# Mutating a minibinder against a RES family NAD+ phosphorylase

An arginine on a strand of the target, a RES family NAD+ phosphorylase from Azospirillaceae, offered a positive charge at a site that also held aromatic rings and glycine-rich loops. The starting design was a helical minibinder of 80 residues.

Target sequence: MRVWRIARRPYADLQGIGGEMGDGRWHTRPRRVVYLGSSLALSSLEVLVNLDLPPEFLPRDYVAMEVDLPDDLPVTDVDPAQLPAGWREKAQWPACQGIGNRWLDGRDGALLRAPSAVIPLEHNILLNPAHPDAARARVVATHPFSFDPRVLALLGAAFREPP

Starting binder: SENEKVLKSLVKTLEKLIKEIETFSPDERKLLMRIVKKIQEILKKASETTDPERQKEILKLARRYIKSLKKFQKAIFSNF

Modelled complex:
Amino acid sequence: MRVWRIARRPYADLQGIGGEMGDGRWHTRPRRVVYLGSSLALSSLEVLVNLDLPPEFLPRDYVAMEVDLPDDLPVTDVDPAQLPAGWREKAQWPACQGIGNRWLDGRDGALLRAPSAVIPLEHNILLNPAHPDAARARVVATHPFSFDPRVLALLGAAFREPP
Amino acid sequence: SENEKVLKSLVKTLEKLIKEIETFSPDERKLLMRIVKKIQEILKKASETTDPERQKEILKLARRYIKSLKKFQKAIFSNF
């Protein structure tokens, strides 16, 4: 299957170093983990909601990574029935992190399919770099990436100075 | 006043964030310090504003930028 990651150029790899430096919805640091989107559009939305910067401060070195996951790689699915009500809220990160940490620490598989908190009918794919099968995931291309000016205008509205 | 307490709290928060940023690489520090300088400008404007309602709105903007800085500090090493 083809999945996507938007990253700054120095971090455009599958090493998951960002997980050692910070927490995510599905992990607590220090844990190597890569978050991949099921589409480039979903990856774009995930970046926007997490970045939350005035447009003039956005990094200019983003790339879109095309990642190939062999179809015979096992995928562990997060069971939606095991998620608490309100799991999309930041206050519920510990419940999601518990699931992701157990999966990472247990090395149960290279891939975890989890619902997107941004678009819940769509999924993100997490990659565990510590799993032996992680080496079968491959970056097949990178493309320079920038947001459309109309998207940037929407983002900038939250930072308008008062009259 | 309430506004004075908020201003002092935000200045203290920014000082802590600046110390954390000092541990970053030179390239990443440069990116983060651009936002820090903007926050310092907003806080200075708040300290120079005498109208309490206008000052409250300027402080709200400063808090918004500080939230943005905290998010970016975490995101600068990875994508999402």
């Amino acid at each position: 299957m083809r999945v996507w990651r938007i990253a700054r150029r120095p971090y455009a790899d599958l090493q998951g170093i960002g997980g050692e430096m910070g927490d995510g919805r599905w992990h607590t640091r220090p844990r190597r983990v890569v978050y991949l989107g099921s589409s480039l559009a979903l990856s774009s939305l995930e970046v926007l909601v997490n970045l939350d910067l005035p447009p003039e401060f956005l990094p200019r070195d983003y790339v879109a990574m095309e990642v190939d996951l062999p179809d015979d790689l096992p995928v562990t699915d997060v069971d939606p029935a095991q998620l608490p009500a309100g799991w999309r809220e930041k206050a519920q990160w510990p419940a999601c992190q518990g699931i992701g940490n157990r999966w990472l620490d247990g090395r149960d598989g290279a891939l975890l399919r989890a619902p997107s908190a941004v678009i819940p009918l769509e999924h993100n794919i997490l990659l565990n770099p510590a799993h032996p099968d992680a080496a079968r995931a491959r970056v097949v291309a990178t493309h320079p990436f920038s947001f459309d000016p109309r998207v940037l205008a929407l983002l900038g509205a939250a930072f308008r100075e008062p009259p | 006043s309430e506004n004075e307490k908020v201003l002092k709290s935000l200045v203290k928060t920014l000082e802590k964030l600046i110390k954390e940023i000092e541990t970053f690489s030179p390239d990443e520090r440069k990116l983060l310090m651009r936002i820090v300088k903007k926050i310092q400008e907003i806080l200075k404007k708040a300290s120079e504003t005498t109208d309490p309602e206008r000052q409250k709105e300027i402080l709200k903007l400063a808090r918004r930028y500080i939230k943005s800085l905290k998010k970016f500090q975490k995101a600068i090493f990875s994508n999402f």

No experiments were used; all structures and binding effects were predicted by computation.

That arginine, the target's Arg8, formed a salt bridge with the binder's Glu28. The binder's second and third helices lay against a nonpolar patch including the target's Leu53, Phe57, Pro59 and Phe159, while its C-terminal tail reached the target's first strand. Each variant was built on the best design so far, the baseline, and compared with it. All mutations were in the binder.

## Phe72 to Ser and Asn79 to Val

Changing Phe72 to Ser in the third helix and Asn79 to Val in the tail gave a variant predicted to bind worse. Serine hydrogen-bonded to the backbone of the target's Leu51 but no longer reached its Pro59. Valine added nonpolar packing but lost asparagine's hydrogen bond to the target's Ile6 backbone. Either loss could have mattered, and the starting design remained the baseline.

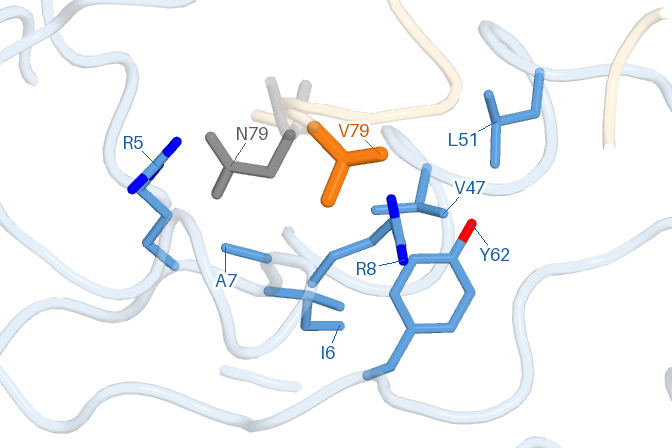
Asn79 to Val near the target's Arg5, Ile6 and Val47, with the old side chain gray, the new one orange and target residues blue. Each close-up shows one of several predicted models, with close polar atoms joined by dashes; the text goes by what most predictions agree on, which may be fewer bonds.

## Tyr65 to Phe and Phe80 to Tyr

With Tyr65 to Phe in the third helix and Phe80 to Tyr at the C-terminus, the design was predicted to bind better. Phe65 kept the old ring's packing on the target's Pro54 and Phe159. Whereas Phe80 had rested on the target's Glu46, Tyr80 met its Asp23, Gly24, Tyr35 and Trp93 and hydrogen-bonded to its Asn50. The tail changed more visibly, but neither mutation was tested alone. Both entered the baseline.

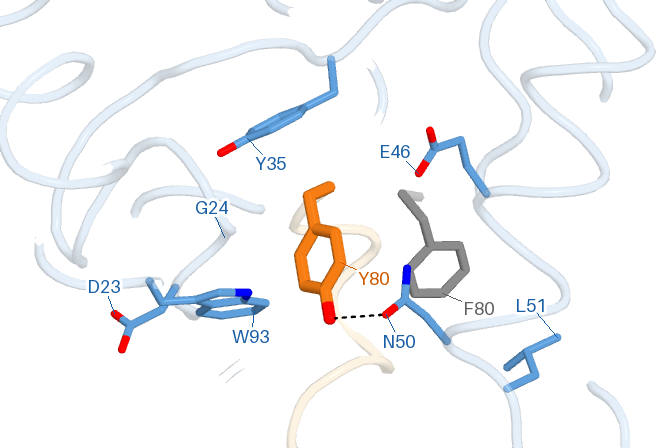
Phe80 to Tyr among the target's Asp23, Tyr35, Asn50 and Trp93.

## Lys67 to Arg, Ser68 to Gly and Lys74 to Asp

The third-helix combination of Lys67 to Arg, Ser68 to Gly and Lys74 to Asp was favored by the calculation. Neither lysine had made a steady contact, but Arg67 now paired with the target's Asp52, and Asp74 with its Lys90. Gly68 gave up serine's hydrogen bond to the target's Asp52 backbone and its packing on Phe159. Complementary charges may have outweighed that loss. All three mutations were carried forward.

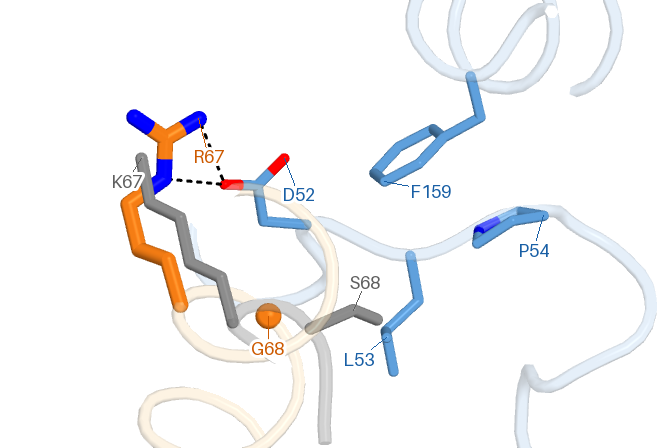
Ser68 to Gly and Lys67 to Arg beside the target's Asp52, Leu53 and Phe159.

## Ile76 to Tyr and Tyr80 to Trp

Enlarging Ile76 to Tyr, at the end of the third helix, and Tyr80 to Trp made the design far less likely to bind, by the model. Tyr76 packed on the target's Arg8 and Tyr11 but lost the backbone hydrogen bond to Arg8. In the current baseline, Tyr80 hydrogen-bonded to the backbones of the target's Ile6 and Arg25; tryptophan did neither. Added bulk may have unseated the tail. The baseline stood.

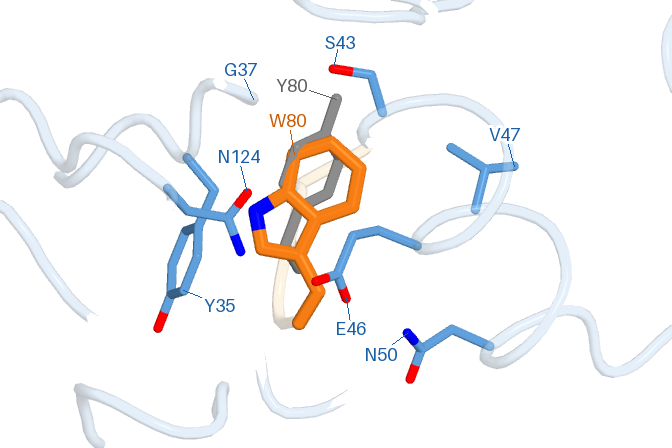
Tyr80 to Trp near the target's Tyr35, Glu46 and Asn124.

## Glu28 to Val and Arg64 to Ile

Glu28 to Val in the second helix, together with Arg64 to Ile in the third, was strongly disfavored by the calculation. Glu28 had engaged the target's Arg8 and Tyr11, while Arg64 had hydrogen-bonded to its Ala158 backbone and packed on its Phe159. Nonpolar side chains cannot supply those polar bonds. The model could not place this variant reliably, so its contacts were unknown, and it was dropped.

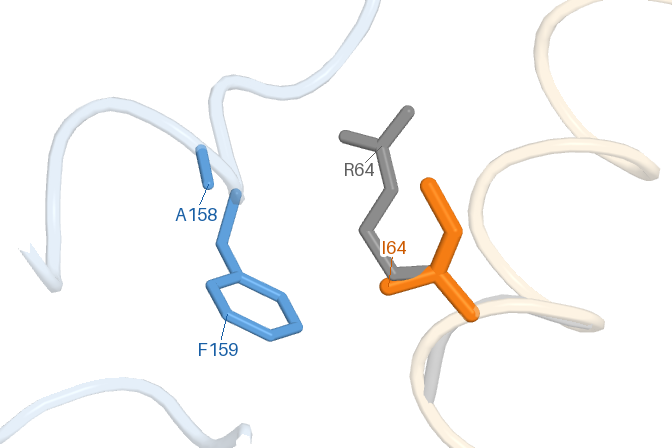
Arg64 to Ile beside the target's Ala158 and Phe159, with the variant laid onto the earlier design's pose.

## Ile35 to His

The single mutation Ile35 to His, in the second helix, was predicted to bind far more weakly. Isoleucine had packed against the target's Leu53 and Phe57, and with histidine no dependable binding arrangement emerged. A polar ring probably suited this hydrophobic patch poorly. Ile35 stayed.

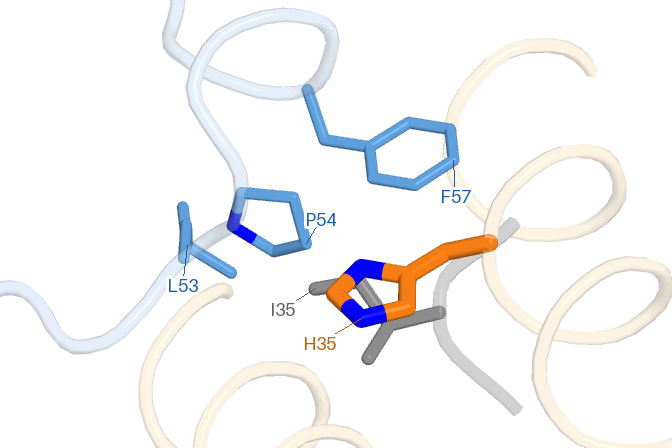
Ile35 to His by the target's Leu53, Pro54 and Phe57.

## Lys45 to Glu

Reversing a second-helix charge, Lys45 to Glu, yielded a design predicted to bind more tightly. Lysine had formed a salt bridge with the target's Glu161 and a hydrogen bond to its Pro162 backbone, whereas glutamate made no lasting contact. Elsewhere, the binder's Arg64 gained a hydrogen bond to the target's Phe159 backbone and packing on its Pro162, though other contacts disappeared. These exchanges did not clearly explain the gain, but they showed that a modelled salt bridge can be dispensable. Glu45 joined the baseline.

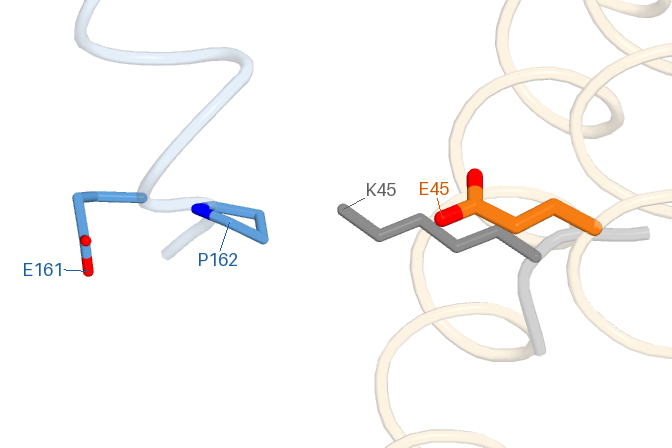
Lys45 to Glu near the target's Glu161 and Pro162.

## Glu28 to Thr and Arg67 to Ser

A variant carrying Glu28 to Thr and Arg67 to Ser was predicted to bind far worse. Threonine still hydrogen-bonded to the target's Arg8 but lost the salt bridge and the contacts with its Tyr11. Serine only grazed the target's Asp52, formerly arginine's partner. Short, neutral side chains apparently could not replace the charged pair, although their separate costs were unresolved. Neither was kept.

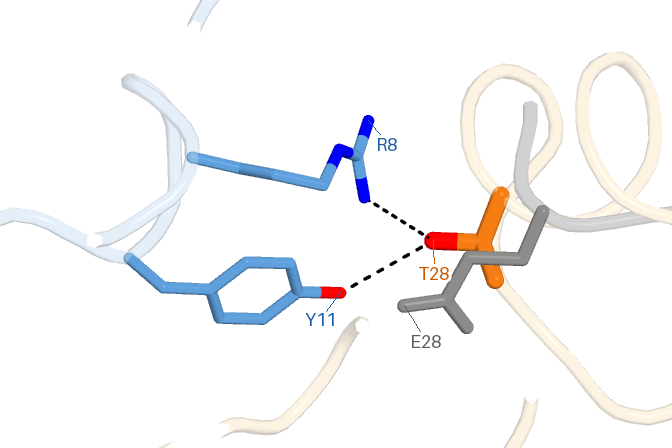
Glu28 to Thr beside the target's Arg8 and Tyr11.

## Ile76 to Asp

Mutating Ile76 to Asp left the design much less likely to bind, by the model. An acid might seem a natural partner for the target's Arg8, but aspartate lost isoleucine's packing and backbone hydrogen bond there and touched the target's Gly18 instead. The whole binder shifted, bringing its Glu28 near the like-charged Asp61 of the target. Isoleucine's nonpolar shape probably helped seat the helix end, and it was retained.

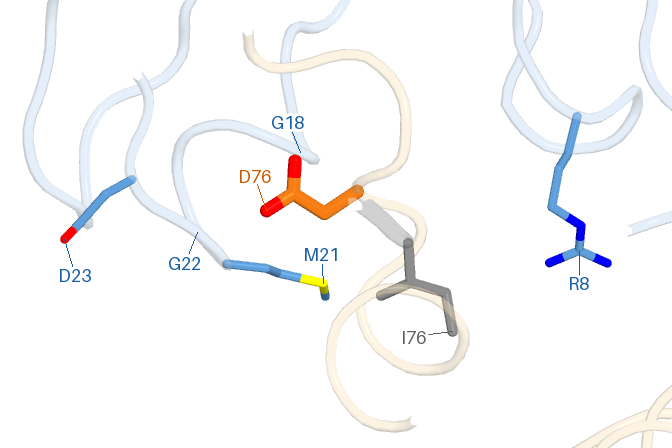
Ile76 to Asp near the target's Arg8, Gly18 and Met21.

## Asp27 to Glu, Ile35 to Val and Ser78 to Gly

Asp27 to Glu and Ile35 to Val in the second helix, with Ser78 to Gly in the tail, left predicted binding about the same. Position 27 made no steady contact either way, and valine preserved the hydrophobic packing on the target's Leu53 and Phe57. Glycine kept a backbone hydrogen bond to the target's Arg5 but lost serine's contacts with its Ala7 and Arg8, at no evident net cost. The baseline was unchanged.

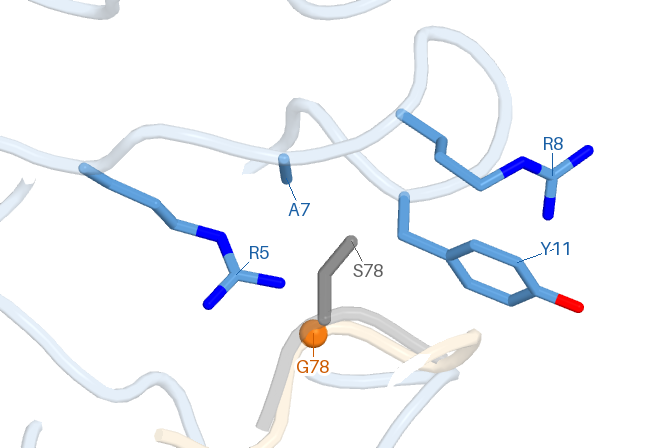
Ser78 to Gly alongside the target's Arg5, Ala7 and Arg8.

## Phe65 to Leu, Phe72 to Tyr and Phe77 to Leu

The calculation strongly disfavored the third-helix set of Phe65 to Leu, Phe72 to Tyr and Phe77 to Leu. Leu65 lost contact with the target's Phe57, and Leu77 with its Tyr11 and Gly22. Tyr72 kept its packing and added a hydrogen bond to the target's Phe57 backbone. Reduced aromatic coverage was a plausible cause, though burying a hydroxyl can also be costly. The set was discarded.

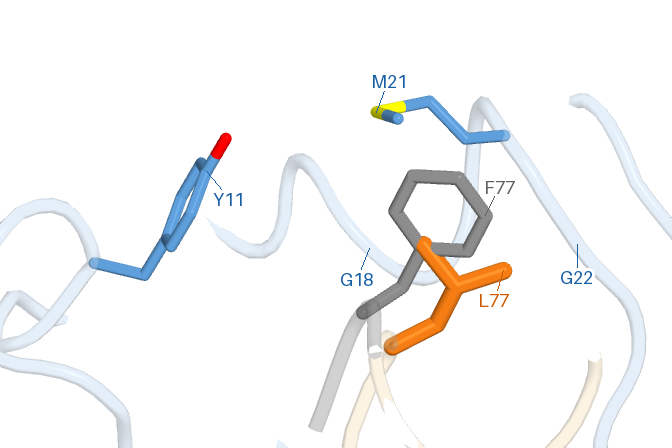
Phe77 to Leu against the target's Tyr11, Gly18, Met21 and Gly22.

## Phe72 to Leu and Tyr80 to Phe

Pairing Phe72 to Leu with Tyr80 to Phe produced a variant about as likely to bind as the baseline, by the model. Leucine lost the target's Leu51 but still packed on its Leu53 and Pro59. Phe80 lay on the target's Tyr35 and Glu46 without tyrosine's bonds to the target backbone. Enough nonpolar contact apparently remained, but the variant was not adopted.

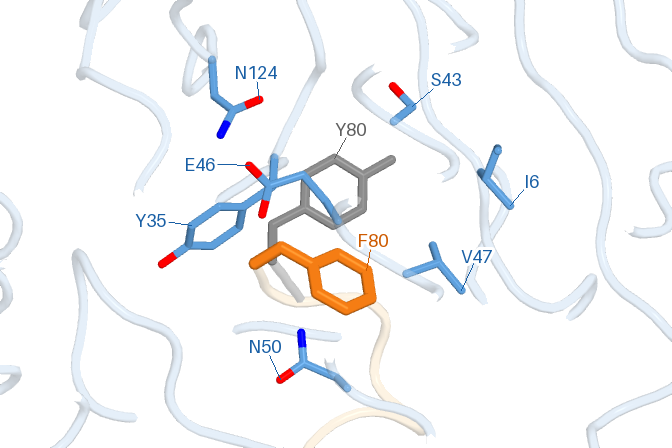
Tyr80 to Phe near the target's Tyr35, Ser43 and Glu46.

## Arg34 to Pro

Arg34 to Pro, in the second helix, made little difference to predicted binding. Proline kept the packing on the target's Phe57 but lost the hydrogen bond to its Glu56 backbone. The binder's Asp27 gained a salt bridge with the target's Arg8, perhaps compensating. Proline often disrupts helices, so this tolerance should not be generalized. Arg34 remained.

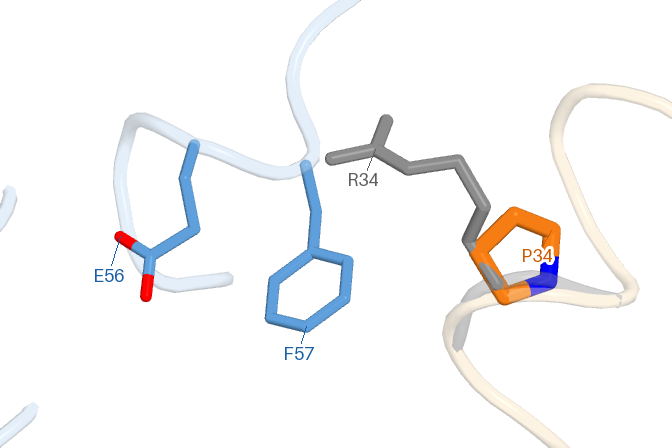
Arg34 to Pro beside the target's Glu56 and Phe57.

## Phe65 to His, Lys71 to Leu and Ala75 to Glu

Combining Phe65 to His, Lys71 to Leu and Ala75 to Glu, all in the third helix, gave a design predicted to bind much more weakly. Histidine lost the target's Phe57, and leucine gave up lysine's salt bridge with its Asp52. Glutamate packed on the target's Asn50, which alanine had only brushed. A polar ring in the hydrophobic patch or the lost charge pair could each have contributed. The baseline held.

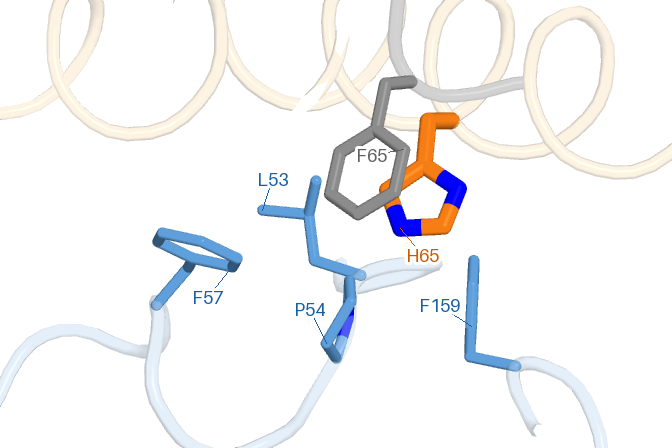
Phe65 to His among the target's Pro54, Phe57 and Phe159.

## Phe72 to Ile

On its own, Phe72 to Ile was predicted to bind far worse. Isoleucine retained the target's Leu53 but lost its Leu51 and Pro59, and the binder's Ile76 lost its backbone hydrogen bond to the target's Arg8. Leucine, equal in size, had still reached the target's Pro59, suggesting that branching close to the backbone gave the wrong shape. The mutation was not kept.

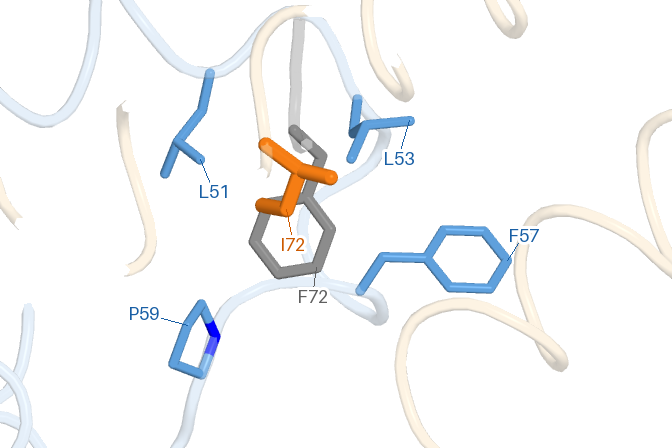
Phe72 to Ile near the target's Leu51, Leu53 and Pro59.

## Tyr80 to Phe

Tested alone, Tyr80 to Phe was neither favored nor disfavored by the calculation. Phenylalanine packed on the target's Glu46, Val47 and Asn50 and lacked tyrosine's bonds to its Ile6 and Arg25. The hydroxyl thus seemed dispensable, and those lost bonds were unlikely to explain the earlier tryptophan variant by themselves. Tyr80 stayed in the baseline.

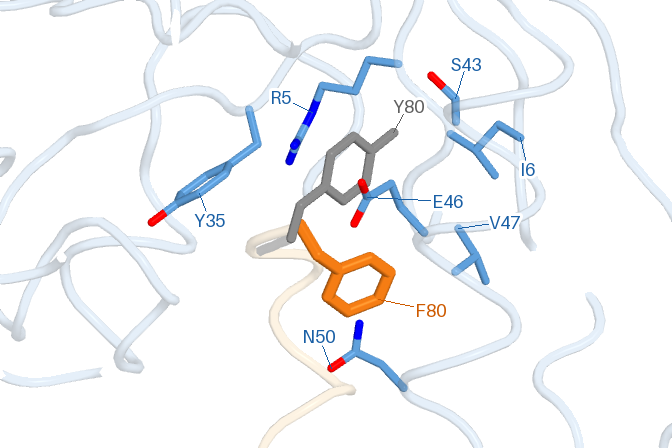
Tyr80 to Phe by the target's Glu46, Val47 and Asn50.

## Leu31 to Ile and Phe72 to Leu

Leu31 to Ile in the second helix, joined with Phe72 to Leu, made the design more likely to bind, by the model. Leu31 had barely reached the target's Arg8, and Ile31 lightly touched both Arg8 and Pro59. Leu72 again packed on the target's Leu53 and Pro59. The pair may have fitted better around that proline, but the contacts offered no clear explanation. Both mutations passed into the baseline.

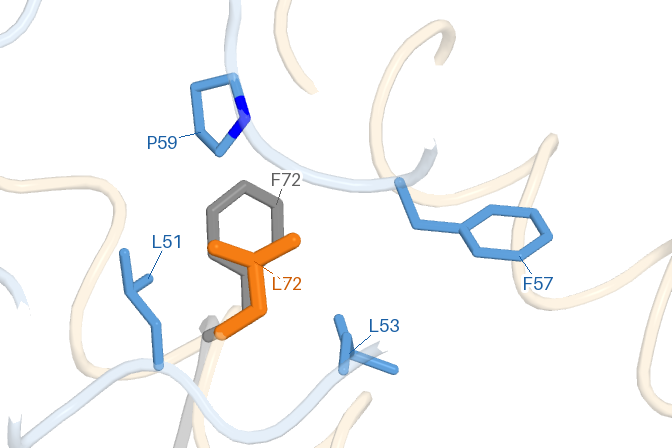
Phe72 to Leu near the target's Leu51, Leu53 and Pro59.

## Glu28 to Asp, Lys71 to Glu and Tyr80 to Phe

With Glu28 to Asp, Lys71 to Glu and Tyr80 to Phe, the design was predicted to bind worse. Aspartate preserved the bonds to the target's Arg8 and Tyr11, while Phe80 moved toward its Asp23 and His27. Glu71 hydrogen-bonded to the backbone of the target's Asp52, where lysine had packed, placing an acid beside an acid. Since Phe80 had been neutral earlier, repulsion was a reasonable but unproven explanation. The baseline was retained.

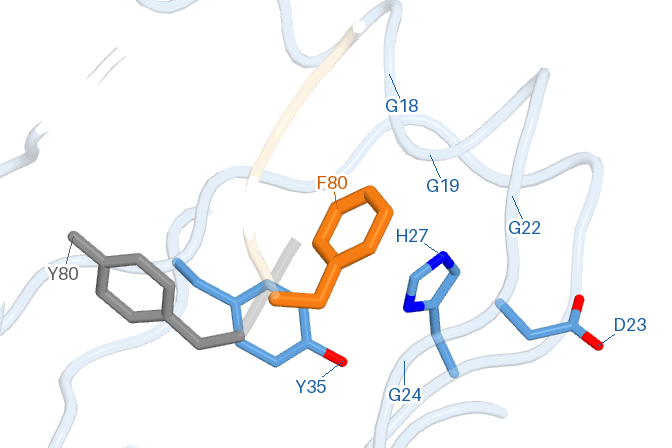
Tyr80 to Phe near the target's Asp23, Gly24, His27 and Tyr35.

## The resulting design and its interface

The best design overall carried Leu31 to Ile, Lys45 to Glu, Tyr65 to Phe, Lys67 to Arg, Ser68 to Gly, Phe72 to Leu, Lys74 to Asp and Phe80 to Tyr. It was predicted to bind far better than the starting design, with a confidently modelled interface.

Final binder: SENEKVLKSLVKTLEKLIKEIETFSPDERKILMRIVKKIQEILKEASETTDPERQKEILKLARRFIRGLKKLQDAIFSNY

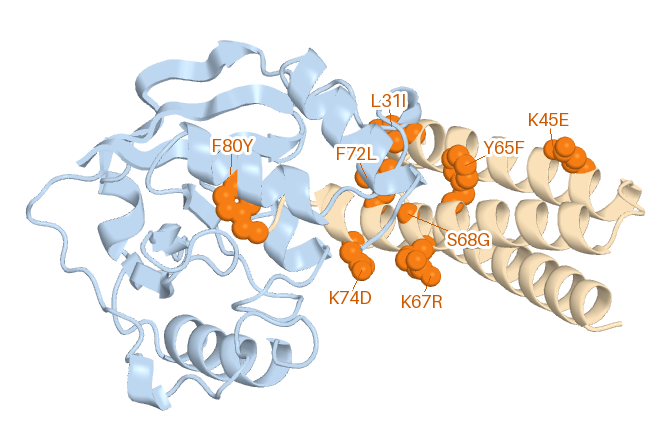
The whole final complex, with the target pale blue, the binder pale orange and side chains that differ from the start shown as orange spheres.

The predictions favored hydrophobic side chains over the target's Leu53, Phe57, Pro59 and Phe159: isoleucine or valine at binder position 35, phenylalanine at 65, and leucine or phenylalanine at 72. Near the target's first strand, they favored Ile76 against its Arg8, Phe77 against its Tyr11 and Met21, and tyrosine or phenylalanine at the binder's terminal position 80.

Around this packing, the favored designs kept an acid at binder position 28 for the target's Arg8, and basic residues at 64, 67 and 71 near its Asp52, although Arg67 made no steady contact in the final model. These charge preferences, like those for Phe65 and Phe77, rested on combined mutations.

The clearest things to avoid, each strongly disfavored alone, were histidine at binder position 35, isoleucine at 72 and aspartate at 76. Bulkier rings at 76 and 80 were disfavored together. At position 45, the predictions preferred glutamate to a lysine that paired with the target's Glu161.